The starting design was an antibody Fv modelled against the PRC barrel domain of ribosome maturation factor RimM from Bartonella henselae, where it sat across several strands, an adjoining loop and a short stretch of helix.

Target sequence: EDEFYQVDLIGLRVQDCTGRILGEVSGLFNFGAGDLLEMRLNTGKTVLIPFSKAAVLEVCIASGFLVVDPVAAG

Starting Fv sequence: VH: EVQLVESGGGLVQPGGSLRLSCAASEITIGKYPMRWVRQAPGKGLEWVSDIITERYTHYADSVKGRFSISRDNSKNTMYLQMSDLRAEDTAVYYCARLIVGKNYYTDVWGQGTTVTVSS VL: DIQMTQSPASLSASVGDRVTISCQASQDINYNLNWYQHKPGRAPKLLIFDADNLETGVPSRFSGSGSGTHFTLTISSLQPEDIATYYCLQNDESPRTFGGGTKVEIK

Structure prediction before any mutation:
Amino acid sequence: EDEFYQVDLIGLRVQDCTGRILGEVSGLFNFGAGDLLEMRLNTGKTVLIPFSKAAVLEVCIASGFLVVDPVAAG
Amino acid sequence: EVQLVESGGGLVQPGGSLRLSCAASEITIGKYPMRWVRQAPGKGLEWVSDIITERYTHYADSVKGRFSISRDNSKNTMYLQMSDLRAEDTAVYYCARLIVGKNYYTDVWGQGTTVTVSS
Amino acid sequence: DIQMTQSPASLSASVGDRVTISCQASQDINYNLNWYQHKPGRAPKLLIFDADNLETGVPSRFSGSGSGTHFTLTISSLQPEDIATYYCLQNDESPRTFGGGTKVEIK
């Protein structure tokens, strides 16, 4: 089961499949339709993506990162 | 102290194969991305490959299709399988641990193992 | 692929001199640049990560600056043990690319 505490996710580095670091997790929100992951990008921009298996490909808490698909997150 | 020790280098003929090993101590290598970097005689440093996770590996164009990075977490060892070796692959090969902070950086390096490809 | 152009290719300076090495990226890499020191027969050694962060145990005479496409490594007062080749590395995207290196010698 893929259950995570918010405290375990905030601060994780966010990278894409090519190994590019995009930013970090800054929050986790639920607006009734499912969980959303907030990312603070290295550009300074903040975005929300679905916290779904299509958008979040791996979560590696011990390693300090997660892998996203920016297109599916989209 | 954290140590990385490369082994498996040697003399090999063009077209041959060789597997390099990077044994780690005092860290669990499966928890970290890892990297191979090489330096040919008289040349600068060249990035060879990264293993981010078992599913996400990346290679320099010069080695793509010929080299394969992997690790065996039960042996705490990373590998570089080299095939179809060429004279330009002659180099000292270093392994390194990547720290995933704000960006990647390598905090621990091995001392290198030498591969010589000679006809 | 991101090209990293490093200059000068070599330099010769006296002990105590201020030395500056530059690195130019072919595209914006933000602060995703590391500096390494490499002495023959030894492993490369990280000096600076994320453009301007000094690695633990590296002497404070080393400093880094820059962002975007232009970066510098500065040795404020060159010491004999600083004879080495210095490399920048971009870690913004794969493939990862090193600069061509700068060989530093003492006059």

All structures and effects on binding here came from a model's predictions, not from measurement. Residues are numbered sequentially along each chain, not by an antibody scheme.

Heavy-chain P33, I52, T53 and V100 gathered around target F65, while heavy-chain Y56 lay against target L57, E58 and V67. Hydrogen bonds joined heavy-chain K31, T53 and Y104 to target S63, E58 and Q15, respectively. Along the target loop, heavy-chain H58 and light-chain S94 and R96 bonded to the backbone from C17 to G19. Light-chain D92 and E93 formed salt bridges with target R20, and light-chain Y31 hydrogen-bonded to target N42.

The first design carried heavy-chain I99→V + K102→R, both in CDR-H3. I99 had no steady contact with the target, and K102 only grazed target R13 and I21. The pair came out behind the start in the prediction. The model could not place this Fv with confidence, so no contacts explain the loss, and neither substitution can be blamed individually.

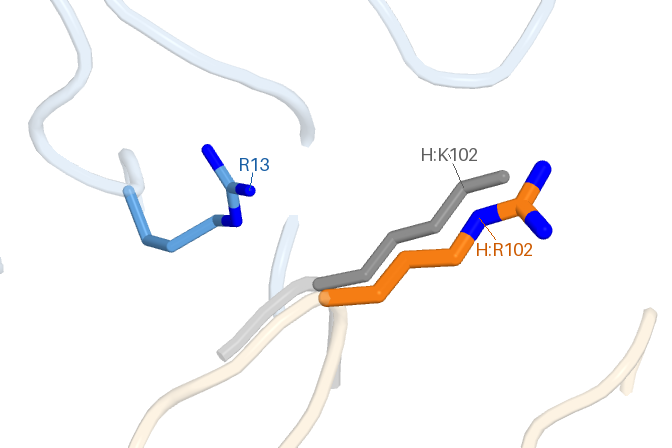
Heavy-chain K102→R near target R13, with the old side chain in gray, the new one in orange and the target in blue. In every panel, a dashed line is a polar contact in that particular model; the text goes by what most predictions agree on, which may be fewer bonds.

Heavy-chain G101→H put a side chain on a CDR-H3 glycine that had brushed target R13. Predicted affinity was lower than for the start, and no reliable pose emerged. Glycine allows backbone shapes that other residues adopt poorly, so histidine may have disturbed the loop.

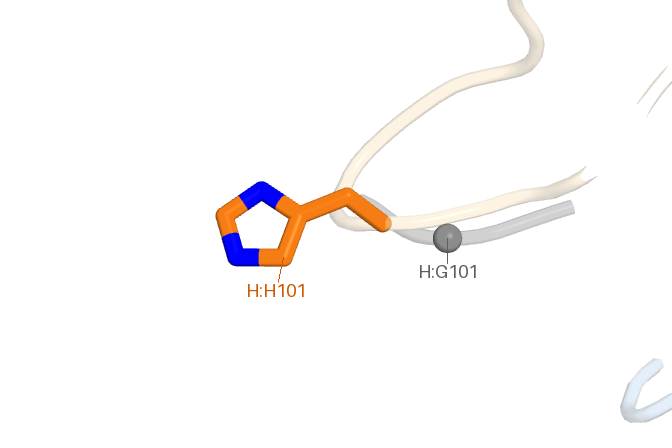
Heavy-chain G101→H, with the variant laid onto the earlier design's pose.

Further along CDR-H3, heavy-chain N103→R replaced a residue in faint contact with target I21. This design ranked lower than the start. Its placement was uncertain, leaving open whether arginine's length, its charge or the loss of asparagine mattered.

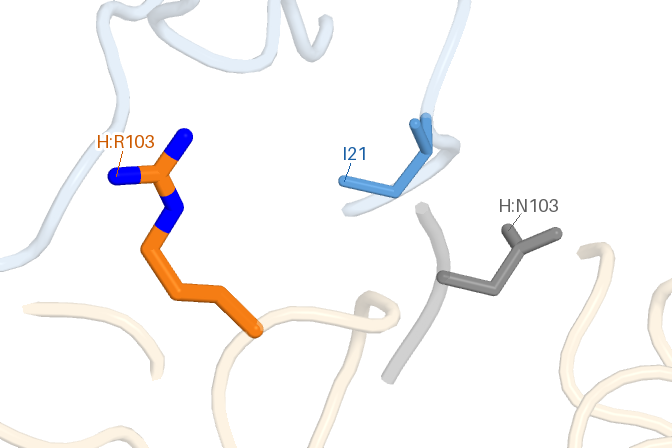
Heavy-chain N103→R beside target I21, with the variant laid onto the earlier design's pose.

Heavy-chain T53→K + Y104→H changed two loops. In CDR-H2, T53 had hydrogen-bonded to target E58 and rested against it and target F65; in CDR-H3, Y104 had bonded to target Q15 and leaned on target I21. The design was expected to be a weaker binder than the start. It gave no dependable pose. Lysine might seem a natural partner for glutamate, but it may fit poorly where a short threonine both bonded and packed, although the histidine could equally have been responsible.

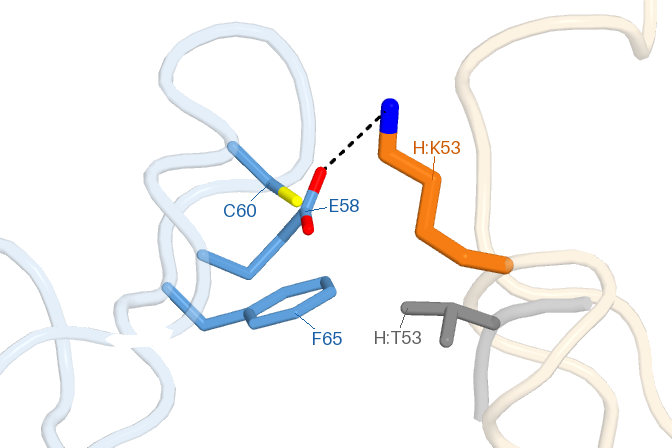
Heavy-chain T53→K with target E58, C60 and F65.

Light-chain R96→H altered the CDR-L3 arginine that hydrogen-bonded to the backbone of target G19. The substitution was expected to reduce affinity, and the start remained the current lead. The model did not settle on a pose; plausibly, the shorter histidine could not reach the target loop.

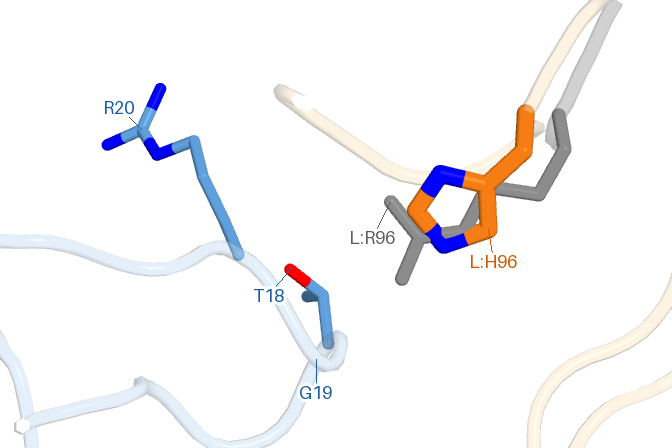
Light-chain R96→H with target T18, G19 and R20.

The next design combined heavy-chain K102→R + Y104→T. K102 had lightly touched target R13 and I21, whereas Y104 had engaged target Q15 and I21. This pair came out ahead in the prediction and became the current lead. R102 made a backbone hydrogen bond with target R13, and T104 only skimmed target Q15, G19 and I21. Elsewhere, heavy-chain I52 met target G19, heavy-chain R55 formed a salt bridge with target E58, and light-chain R96 moved its bond from the backbone of target G19 to that of T18. Light-chain S94 lost its bond to target T18, and light-chain E93 its packing against target R20. The gain may reflect this wider resettling and cannot be assigned to either substitution alone.

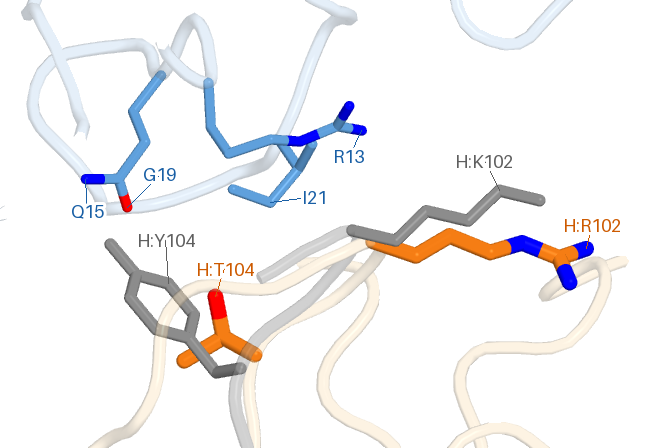
Heavy-chain K102→R + Y104→T with target R13, Q15, G19 and I21.

Onto that lead went heavy-chain P33→Q + H58→N. P33, in CDR-H1, had rested on target F65; H58, in CDR-H2, by now lay against target T18 and bonded to its backbone. Predicted affinity was higher, and both substitutions were kept. Q33 retained the contact with target F65 and added a hydrogen bond to target Q15, while N58 stayed against target T18 but bonded to the backbone of target C17. Both amides appeared to find polar partners without giving up packing.

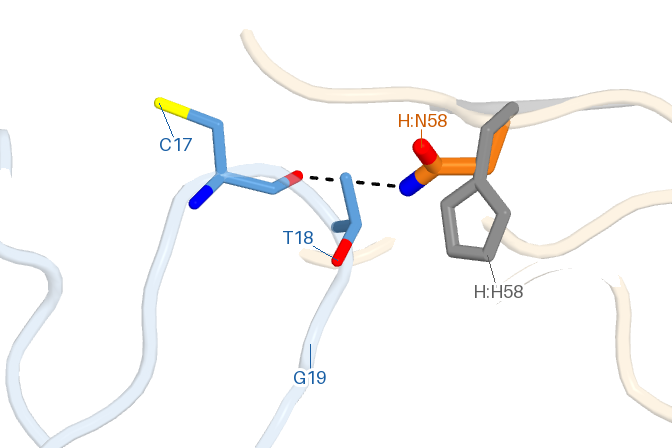
Heavy-chain H58→N with target C17, T18 and G19.

Heavy-chain G101→H + light-chain N30→S followed. In the current lead, G101 made a backbone hydrogen bond with target R13, and N30, in CDR-L1, had no lasting target contact. The design ranked lower and was set aside. H101 kept the backbone bond and S30 remained unengaged, so the contacts did not explain the drop.

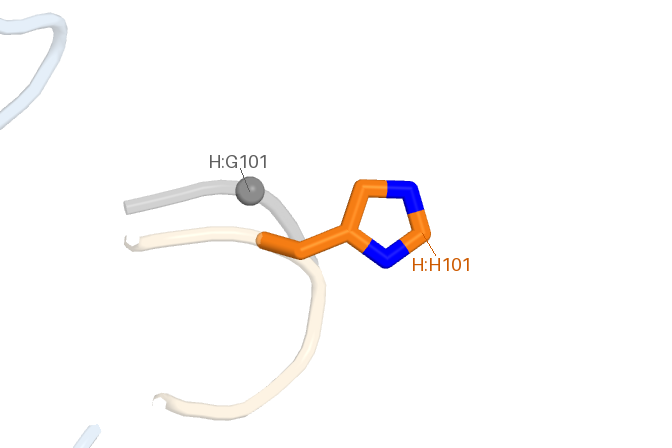
Close-up of heavy-chain G101→H.

Heavy-chain G101→H was then made alone on the same lead, again replacing the glycine bonded to target R13. It came out far behind in the prediction. H101 lost the hydrogen bond and merely grazed that arginine, which suggests that the loop tolerated a bulky residue here poorly. Why the loss was smaller alongside light-chain N30→S was unclear.

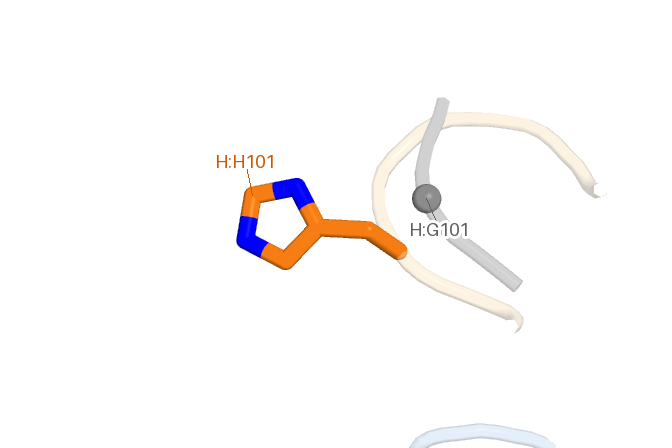
The site of heavy-chain G101→H.

Another design was heavy-chain G101→H + light-chain S94→A, changing the same glycine and a CDR-L3 serine that then only brushed target T18. Predicted affinity was far lower than for the current lead. The Fv shifted: H101 lay against target G64, while A94 still hardly met target T18. Heavy-chain I52 left target T18 and G19, and heavy-chain T53 lost its bond to target E58. New contacts, including a salt bridge from light-chain D50 to target R13, apparently did not compensate. Given its effect alone, the histidine was the likelier cause.

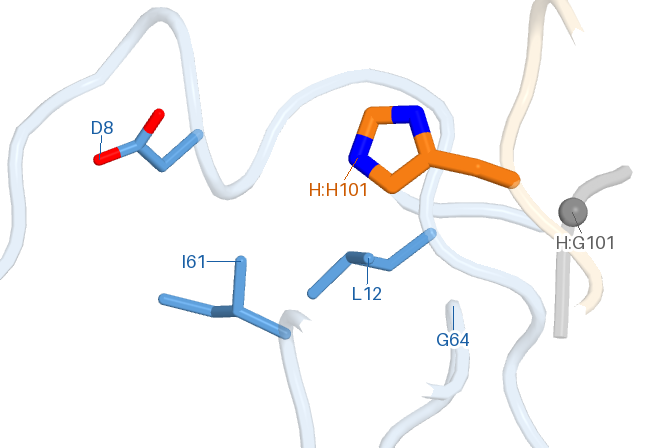
Heavy-chain G101→H with target D8, L12, I61 and G64, the old binder laid onto the new pose.

Light-chain N32→V exchanged a polar CDR-L1 residue, which had no steady target contact, for a branched hydrophobic one. The substitution was expected to enhance affinity and was carried forward. V32 made no steady contact either, and the only new feature, heavy-chain R102 approaching the like-charged target R13, would not ordinarily help. The contacts did not account for the gain; an indirect effect on loop packing is possible.

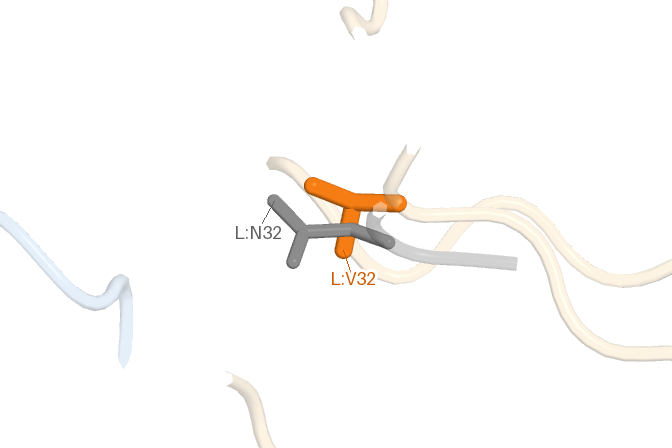
Close-up of light-chain N32→V.

Heavy-chain N58→H restored the starting residue where asparagine had touched target T18 and bonded to the backbone of target C17. The reversion ranked lower than the current lead, so N58 stayed. Histidine still lay against target T18 but bonded to that residue's backbone instead. The smaller amide probably matched the loop's geometry better.

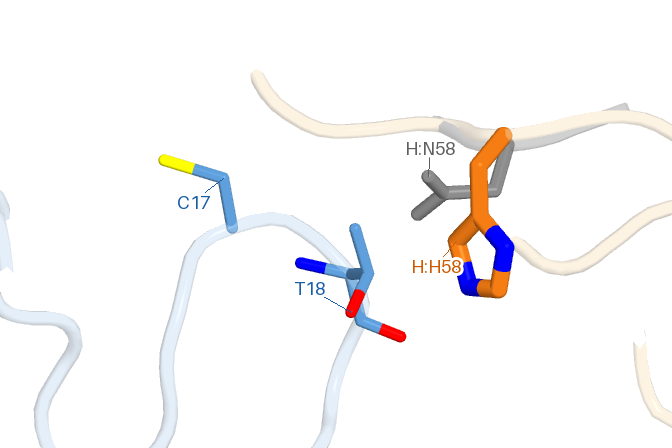
Heavy-chain N58→H with target C17 and T18.

Heavy-chain T104→N revisited the CDR-H3 position where threonine scarcely reached target Q15 and I21. This design was expected to be a stronger binder and became the current lead. N104 hydrogen-bonded to target Q15 and the backbone of target G19, and it packed against target I21. The close approach between heavy-chain R102 and target R13 also disappeared. Asparagine reaches a little farther than threonine and can donate and accept hydrogen bonds through separate atoms, which likely let it bridge these partners.

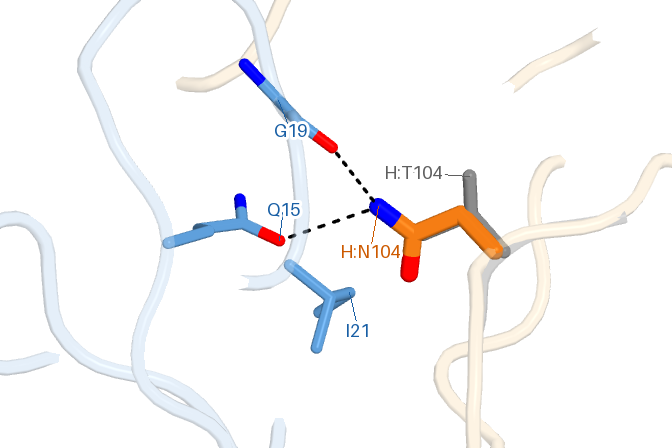
Heavy-chain T104→N with target Q15, G19 and I21.

Heavy-chain N104→Y + light-chain D92→Y introduced two aromatic rings. N104 had engaged target Q15, G19 and I21, and D92, in CDR-L3, had held target R20 through a salt bridge and a backbone hydrogen bond. The design ranked far lower. In a shifted pose, Y104 had no stable contact, and Y92 made only a backbone-to-backbone bond with target I21. Heavy-chain T53 lost its bond to target E58 and its packing on target F65, while new contacts formed with target S63 and N42. Removing well-matched polar pairs probably contributed, though the two substitutions were not separated.

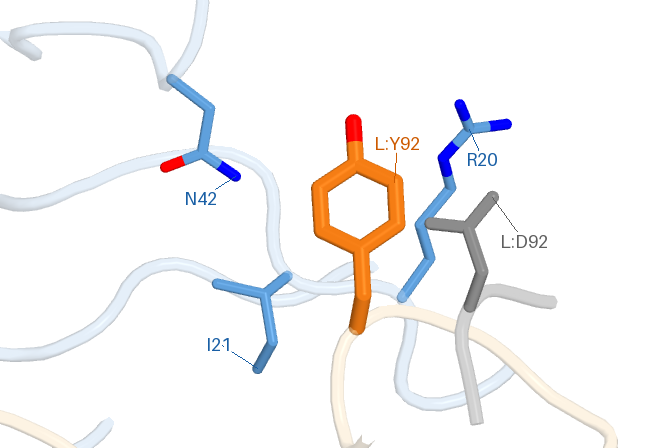
Light-chain D92→Y with target R20, I21 and N42.

Heavy-chain G101→P + light-chain D92→L replaced the glycine bonded to target R13 and the aspartate paired with target R20. Predicted affinity fell far below that of the current lead. The pose moved, with P101 resting on target R13 without a hydrogen bond, and L92 lying against target R20 and bonding backbone to backbone with target I21. Heavy-chain R102 reached the backbone of target D8, but heavy-chain T53 again lost its bond to target E58. Proline restricts the backbone and lacks an amide hydrogen, and leucine cannot form a salt bridge, so either could have been costly.

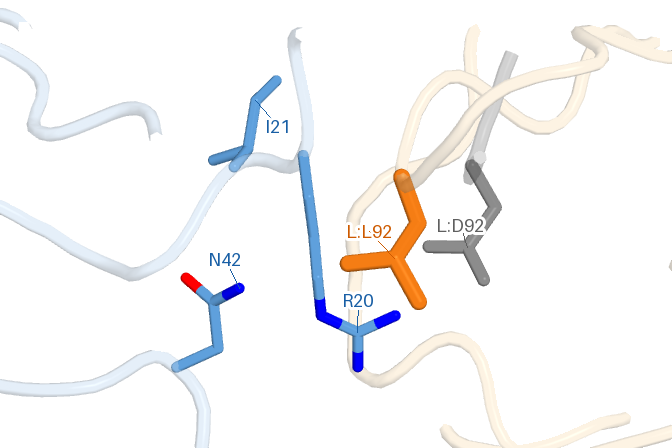
Light-chain D92→L with target R20, I21 and N42.

Heavy-chain I99→V, made alone, shortened a CDR-H3 residue with no steady target contact. Predicted affinity was about the same, and the current lead was retained. V99 did not engage the target either, suggesting that the missing carbon mattered little here.

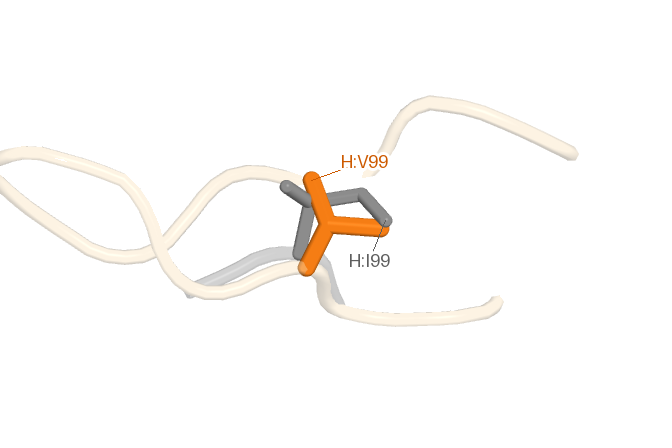
Close-up of heavy-chain I99→V.

The best design overall carried heavy-chain P33→Q + H58→N + K102→R + Y104→N and light-chain N32→V. It ranked far higher than the start, and its interface was predicted with confidence.

Final Fv sequence: VH: EVQLVESGGGLVQPGGSLRLSCAASEITIGKYQMRWVRQAPGKGLEWVSDIITERYTNYADSVKGRFSISRDNSKNTMYLQMSDLRAEDTAVYYCARLIVGRNNYTDVWGQGTTVTVSS VL: DIQMTQSPASLSASVGDRVTISCQASQDINYVLNWYQHKPGRAPKLLIFDADNLETGVPSRFSGSGSGTHFTLTISSLQPEDIATYYCLQNDESPRTFGGGTKVEIK

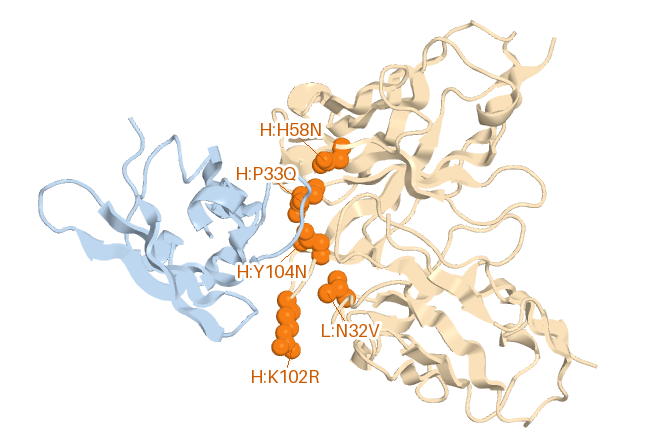
The whole final complex, with the target in pale blue, the binder in pale orange and side chains that differ from the start as orange spheres.

The predictions favored a binder that packed around target F65 while hydrogen-bonding to target Q15 and the backbone from C17 to G19. Heavy-chain Q33, I52 and T53 covered the phenylalanine, with the short threonine also bonding to target E58, and aromatic heavy-chain Y56 lay on target C17, L57 and V67. Compact amides suited the polar sites: in single substitutions, asparagine outranked histidine at heavy-chain 58 and threonine at heavy-chain 104. Heavy-chain G101 and R102 held target R13 through backbone hydrogen bonds, although R102, like Q33, was adopted only as part of a pair. On the light chain, the predictions favored acidic D92 opposite target R20, long R96 reaching the target loop's backbone, and valine at 32 for reasons the contacts did not reveal.

The clearest thing to avoid was replacing heavy-chain G101, since every design that did so ranked lower. Arginine at heavy-chain 103 and histidine at light-chain 96 were also disfavored, as were, on the weaker evidence of paired substitutions, lysine at heavy-chain 53 and bulky uncharged residues at light-chain 92.